Q: The target is a DUF4142 domain-containing protein from Noviherbaspirillum, possibly just one domain of it.

Target sequence: MRDLAEANLAEIETGKLALEKSQNDQVKTFAQKMIDDHTQSQKELEQLAQQKGVTLPTETDMKHKAAAKALSALEGDKFDKMYMNQVGVRDHKNTHQLLSKAQKNAKDPDLKTMAAKTAPIVDNHLTMAQDQTGKKSSSSGSSSAKGSSASGSGRASSDK

Starting minibinder, 64 residues: QPLSEDEKFRLLFGYIEYMERFAMEFAEYHRRRGSRKTYAEQERELDRMAAAKMREFWRWLDSQ

The predicted pose of the binder on its target:
Amino acid sequence: MRDLAEANLAEIETGKLALEKSQNDQVKTFAQKMIDDHTQSQKELEQLAQQKGVTLPTETDMKHKAAAKALSALEGDKFDKMYMNQVGVRDHKNTHQLLSKAQKNAKDPDLKTMAAKTAPIVDNHLTMAQDQTGKKSSSSGSSSAKGSSASGSGRASSDK
Amino acid sequence: QPLSEDEKFRLLFGYIEYMERFAMEFAEYHRRRGSRKTYAEQERELDRMAAAKMREFWRWLDSQ
């Protein structure tokens, strides 16, 4: 429970940082969703912890605070790219592993149910982050571009 | 000789991971000693050190 609480609080904190620092609408939209979804997940986790007599932290750990301070020193595209890769991708992979472990190994059926409910939300966040980071490099990828541009075709190819 | 943007990104990512390890050791140090500093005081000290380390790293990275 504690590790999940610290992960939620970190996502909320760094999401707020991204809203303040980013000028990129896609990053801001992602950050707002992180704040909203992780605030809801934290509220549910706190209710379960109270029911079980477990004390949860009210702030994230020093590791996540140091990461946020390092991010806050970045500007522009470097901030955006680092936020999406570190907070969006890496940290959600770690939380996915925590949730998978809880679903498999938790003895408390309420914790298993919460992990099962939370996992698809985290997986959606991870997919969103991977799409945004992959979308930045997708100009050479197999995106579904051009279908409707129809034949505007031939001339433009020399631009590339 | 000059670092590519991908190489600079990987160095930045690795440096944030270094800062995370530094913070864990900082917290462990205070826990072992039974520090009389509050969590907020520890956070402010870590923040100052992290800002200084980040500025030094940026200066070095720009010279590459």
């Amino acid at each position: 429970m504690r590790d999940l609480a610290e992960a939620n609080l970190a996502e909320i904190e760094t999401g707020k940082l991204a809203l303040e620092k980013s000028q990129n609408d896609q990053v801001k939209t992602f950050a707002q969703k992180m704040i909203d979804d992780h605030t809801q997940s934290q509220k549910e986790l706190e209710q379960l912890a109270q029911q079980k007599g477990v004390t949860l932290p009210t702030e994230t750990d020093m590791k996540h605070k140091a990461a946020a301070k390092a991010l806050s020193a970045l500007e522009g595209d470097k901030f955006d790219k680092m936020y999406m890769n570190q907070v969006g991708v890496r940290d959600h992979k770690n939380t996915h592993q925590l949730l998978s472990k809880a679903q498999k190994n938790a003895k408390d059926p309420d914790l298993k149910t919460m992990a099962a409910k939370t996992a698809p939300i985290v997986d959606n966040h991870l997919t969103m982050a991977q799409d945004q980071t992959g979308k930045k490099s997708s100009s050479s990828g197999s995106s579904s571009a051009k279908g409707s541009s129809a034949s505007g075709s031939g001339r433009a190819s020399s631009d590339k | 000789q000059p670092l590519s943007e991908d190489e600079k990104f990987r160095l930045l990512f690795g440096y944030i991971e270094y800062m995370e390890r530094f913070a864990m050791e900082f917290a462990e140090y205070h826990r072992r000693r039974g520090s009389r500093k509050t969590y907020a005081e520890q956070e402010r000290e870590l923040d100052r050190m992290a800002a200084a380390k980040m500025r030094e790293f940026w200066r070095w990275l720009d010279s590459q």

How does this design sit?

A: Two binder helices lie against a mostly helical surface. Helix 1 sets F9, L12, F13 and I16 around the target's M82, while its E17 and E20 form salt bridges with target R90. Helix 2 runs from Y39 and L46, on target M62, to W58, on target L74 and K78. All structures and outcomes here are computed predictions, not measurements, and real binding may differ.

Q: What does the first step, D6Y in helix 1, do?

A: It ranks about level with the start, which remains the reference, meaning the best design so far. The aspartate only grazes target K81, and the tyrosine variant cannot be placed reliably.

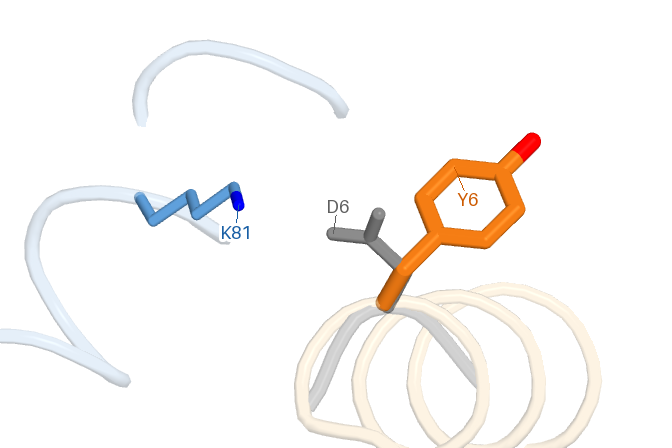
D6Y near target K81, with the old side chain gray, the new one orange and target residues blue. Each close-up shows one of several predicted models, with close polar atoms joined by dashes; a bond that most other predictions lack is treated as absent in the text.

Q: And D6G?

A: The ranking again holds steady, with an uncertain pose. Since neither a large ring nor removing the side chain matters much, D6 probably contributes little.

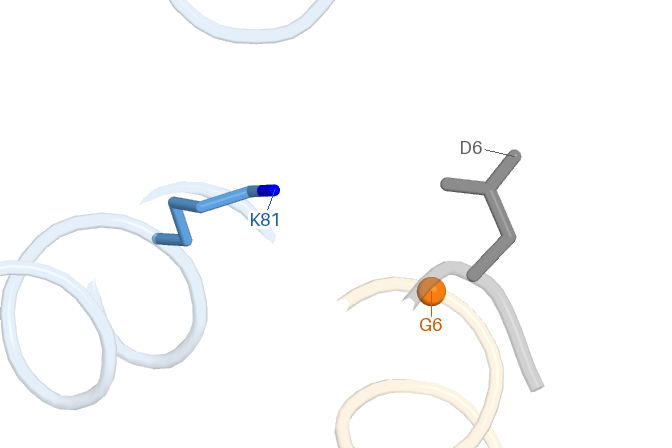
D6G near target K81.

Q: What about A27K, further along helix 1?

A: It ranks worse. Alanine rests against target M62. The variant has no dependable pose, but a long, charged lysine plausibly fits poorly against that nonpolar side chain.

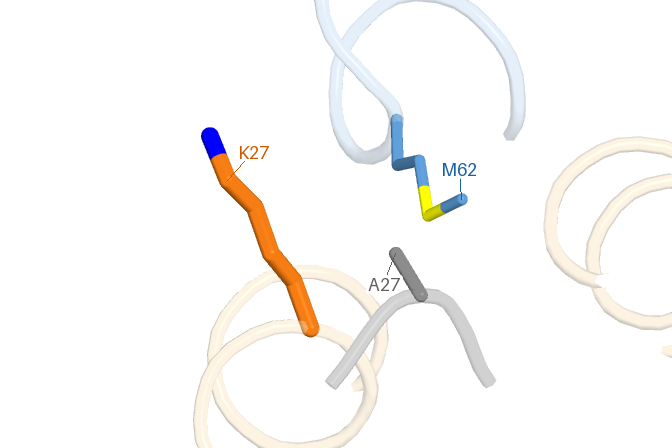
A27K with target M62.

Q: How does I16Y fare, midway along that helix?

A: About the same, so it is not kept. Isoleucine contacts target A67, A70, L71, M82 and Q86; tyrosine retains A67, M82 and Q86. The pose shifts, with binder F9 trading target M82 and N85 for K78, among other changes. The ring seems to be accommodated without benefit.

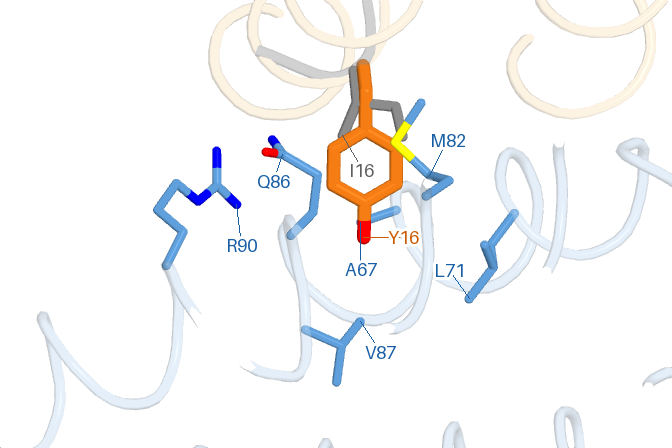
I16Y with target A67, L71, M82 and Q86, the old binder overlaid on the new pose.

Q: What happens with L46E, in helix 2?

A: It underperforms in silico. Leucine lies against target M62, and burying a charge there is probably costly, though the variant's placement is unresolved.

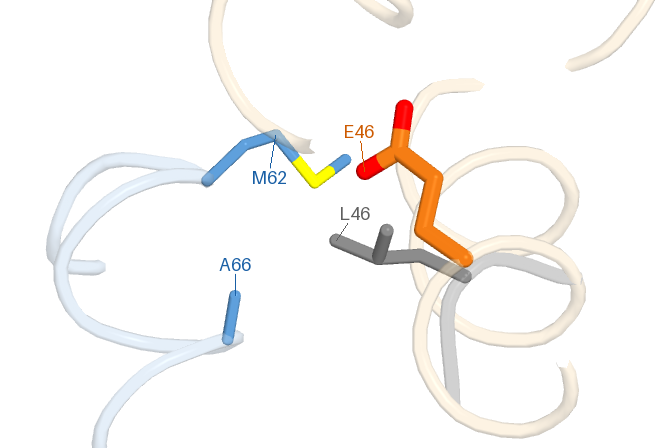
L46E with target M62 and A66, the variant overlaid on the earlier pose.

Q: And M19R, in helix 1?

A: This ranks worse than the reference. Methionine only brushes target A66 and A70, and no trustworthy pose emerges with arginine. Those alanines offer its charge no partner, which may explain the drop.

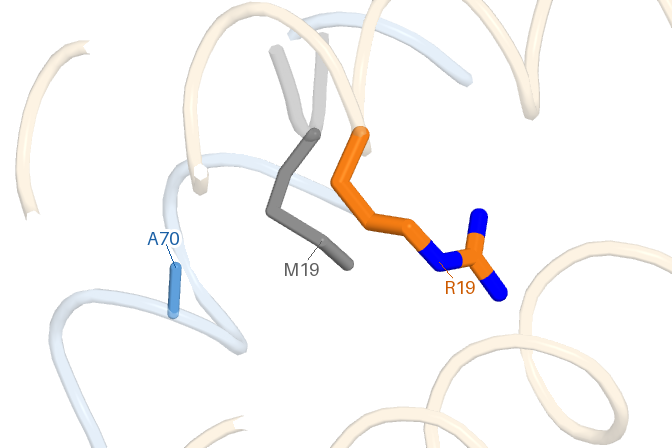
M19R with target A70, the variant overlaid on the earlier pose.

Q: What about F13Q and M19L together, on the same helix?

A: The pair ranks far better and becomes the reference. F13 lies against target M82, N85, Q86 and R90. Glutamine keeps the M82 and Q86 contacts and adds a hydrogen bond to Q86, while binder I16 loses touch with that residue. L19, like methionine, just skims target A66 and A70. An amide may suit the polar patch better than a ring, but neither substitution can be credited alone.

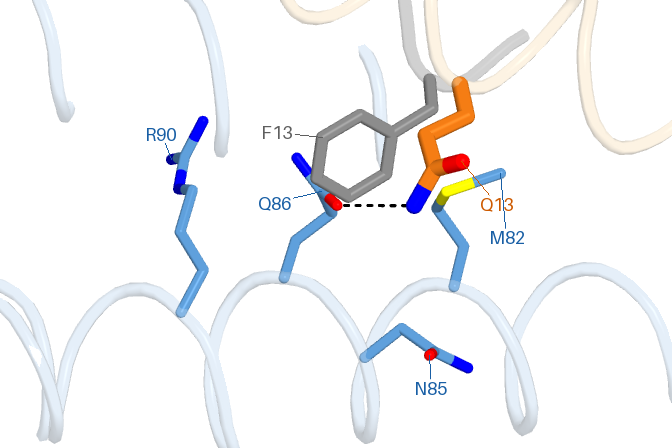
F13Q with target M82, N85, Q86 and R90.

Q: How do A23D in helix 1 and W58L in helix 2 do together?

A: They underperform by a wide margin in silico, and are set aside. In the reference, A23 lightly touches target M62, K63 and A66, and W58 leans on target L74 and K78. Aspartate might force a charge into a tight space, but the pose is unreliable and this step cannot separate the two effects.

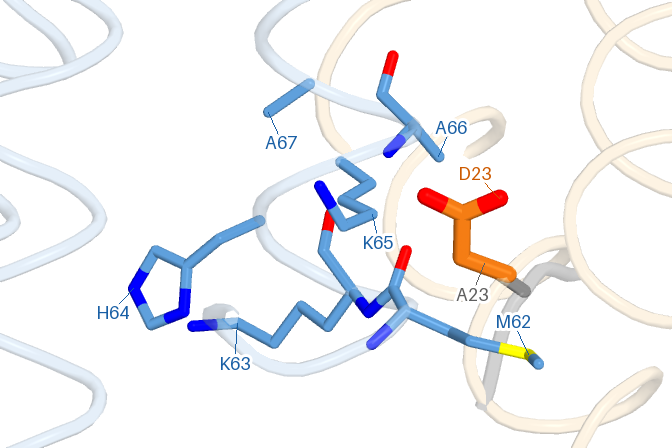
A23D with target residues M62 through A67, the variant overlaid on the earlier pose.

Q: And A23G alone?

A: It ranks better and is carried forward. Glycine has the same faint contacts as alanine, but binder L46 now reaches target A66. Losing the methyl group may let the helices settle closer, although binder E43 also comes near the like-charged target E13.

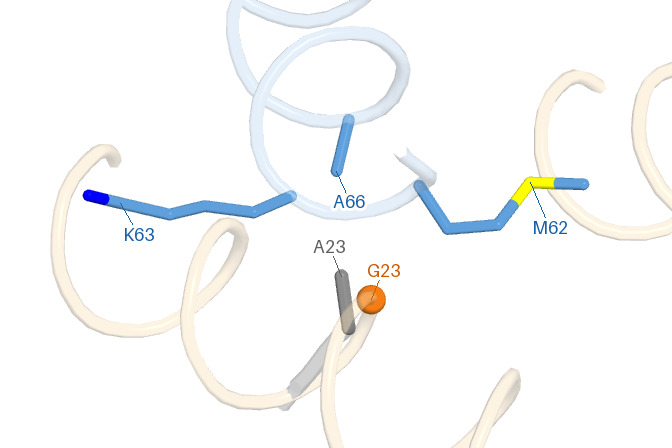
A23G with target M62, K63 and A66.

Q: What does A50V do in helix 2?

A: It outperforms the reference in silico and replaces it. Alanine meets only target K69, whereas valine also reaches A66 and A70. Its branched, nonpolar side chain appears to fill spare room over those small residues.

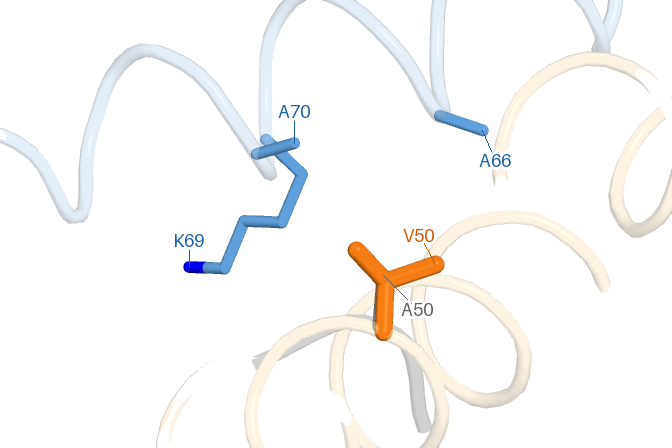
A50V with target A66, K69 and A70.

Q: What about M24E, in helix 1?

A: The ranking is essentially unchanged, so methionine stays. Both side chains lie against target K63, and glutamate forms no predicted salt bridge despite the opposite charge.

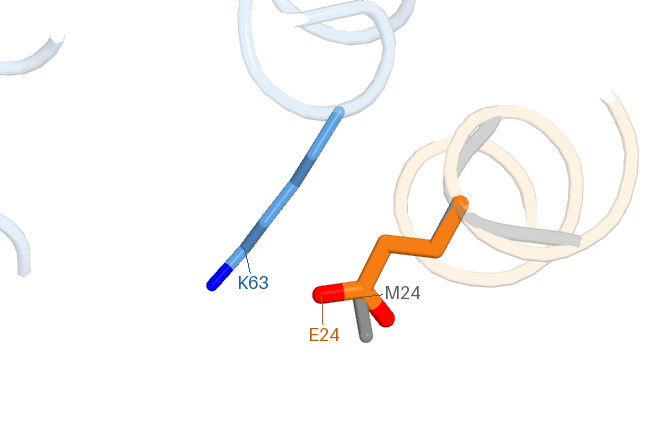
M24E with target K63, the old binder overlaid on the new pose.

Q: And L12I, earlier in that helix?

A: It roughly ties with the reference and is not adopted. Isoleucine keeps leucine's contacts with target L74 and M82 and adds K78. Meanwhile binder W58 loses its packing against target K78, as does binder Q13 against target Q86, so the changes may cancel.

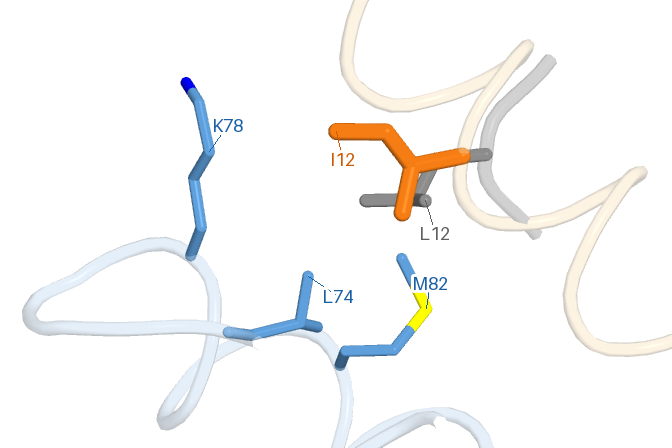
L12I with target L74, K78 and M82.

Q: How about L12P combined with Y39Q, in helix 2?

A: That variant ranks far worse. Proline keeps target M82 but loses L74. Y39 contacts target E59, M62 and K65 and hydrogen bonds to the backbone of T60 in a loop, whereas glutamine merely grazes M62. The hydrogen bond from binder Q13 to target Q86 also goes, as does a salt bridge from binder E5 to target K78. Proline may distort helix 1, and glutamine lacks the ring's broad surface, but their shares of the loss are unknown.

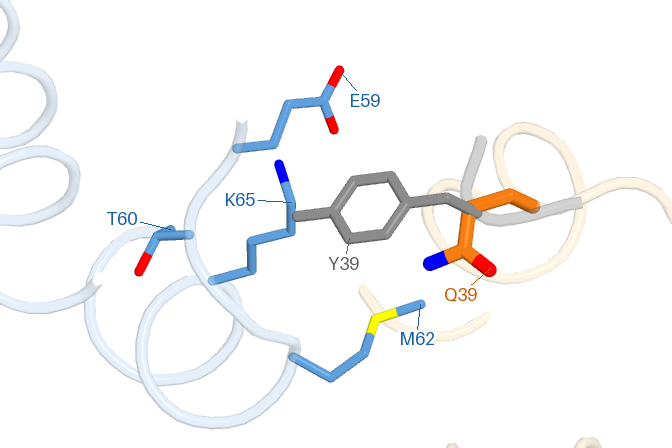
Y39Q with target E59, T60, M62 and K65.

Q: What comes of E17Q, in helix 1?

A: It ranks about the same, and the reference stands. Glutamate hydrogen bonds to target Q86 and forms a salt bridge with R90, while glutamine hardly reaches either. The contacts do not explain why this costs so little.

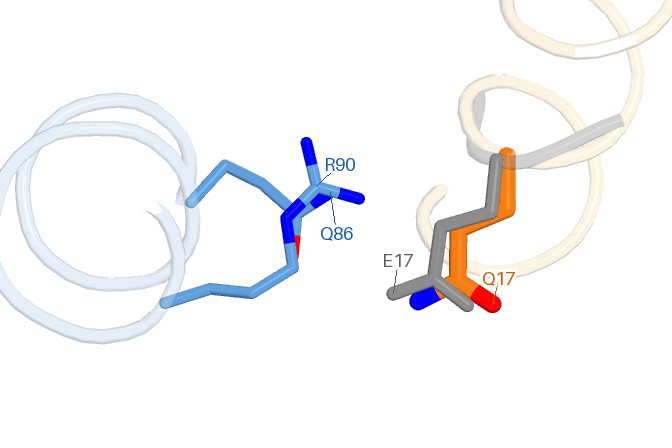
E17Q with target Q86 and R90.

Q: And W58L by itself?

A: It outperforms in silico and is kept. Tryptophan contacts target L74 and K78; leucine sits on the nonpolar A73 and L74, which may suit it better. Target K78 switches its salt bridge from binder E5 to binder D62. This points to A23D as the trouble in the earlier pair, although the reference has changed since.

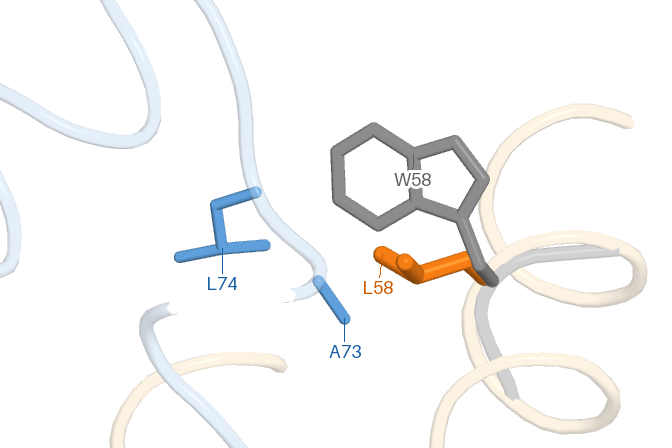
W58L with target A73 and L74, the old binder overlaid on the new pose.

Q: What about A27L, in helix 1?

A: It ranks worse. Leucine touches target M62 just as alanine does, so the contacts give no clear cause. Since lysine also underperforms here, size is a likelier problem than charge alone.

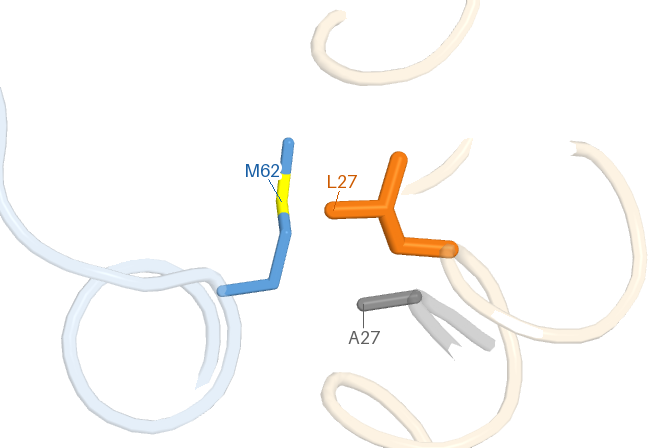
A27L with target M62.

Q: Which design comes out best overall?

A: The one carrying F13Q, M19L, A23G, A50V and W58L. It ranks far better than the start, and its interface is predicted with confidence.

Its sequence: QPLSEDEKFRLLQGYIEYLERFGMEFAEYHRRRGSRKTYAEQERELDRMVAAKMREFLRWLDSQ

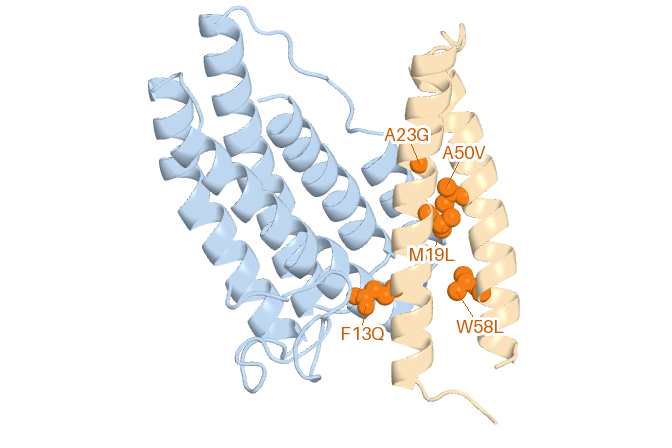
The final complex, with the target pale blue, the binder pale orange and side chains that differ from the start as orange spheres.

Q: So what does this target want from a binder?

A: The predictions favor nonpolar packing along both helices. Binder F9, L12 and I16 gather around target M82, while binder L46, V50, M54 and L58 follow the strip formed by target M62, A66, A70, A73 and L74. Polar contacts flank these: binder Y39 to the backbone of target T60, Q13 to target Q86, E20 to target R90, E43 to target K65 and D62 to target K78. Near target M62, small binder residues do best, with glycine at 23 and alanine at 27.

Binder positions 6, 17 and 24 tolerate the substitutions tried. The predictions argue against long side chains at 27, glutamate at 46 and arginine at 19. On the less certain evidence of paired substitutions, they also disfavor aspartate at 23, and proline at 12 combined with loss of the tyrosine at 39.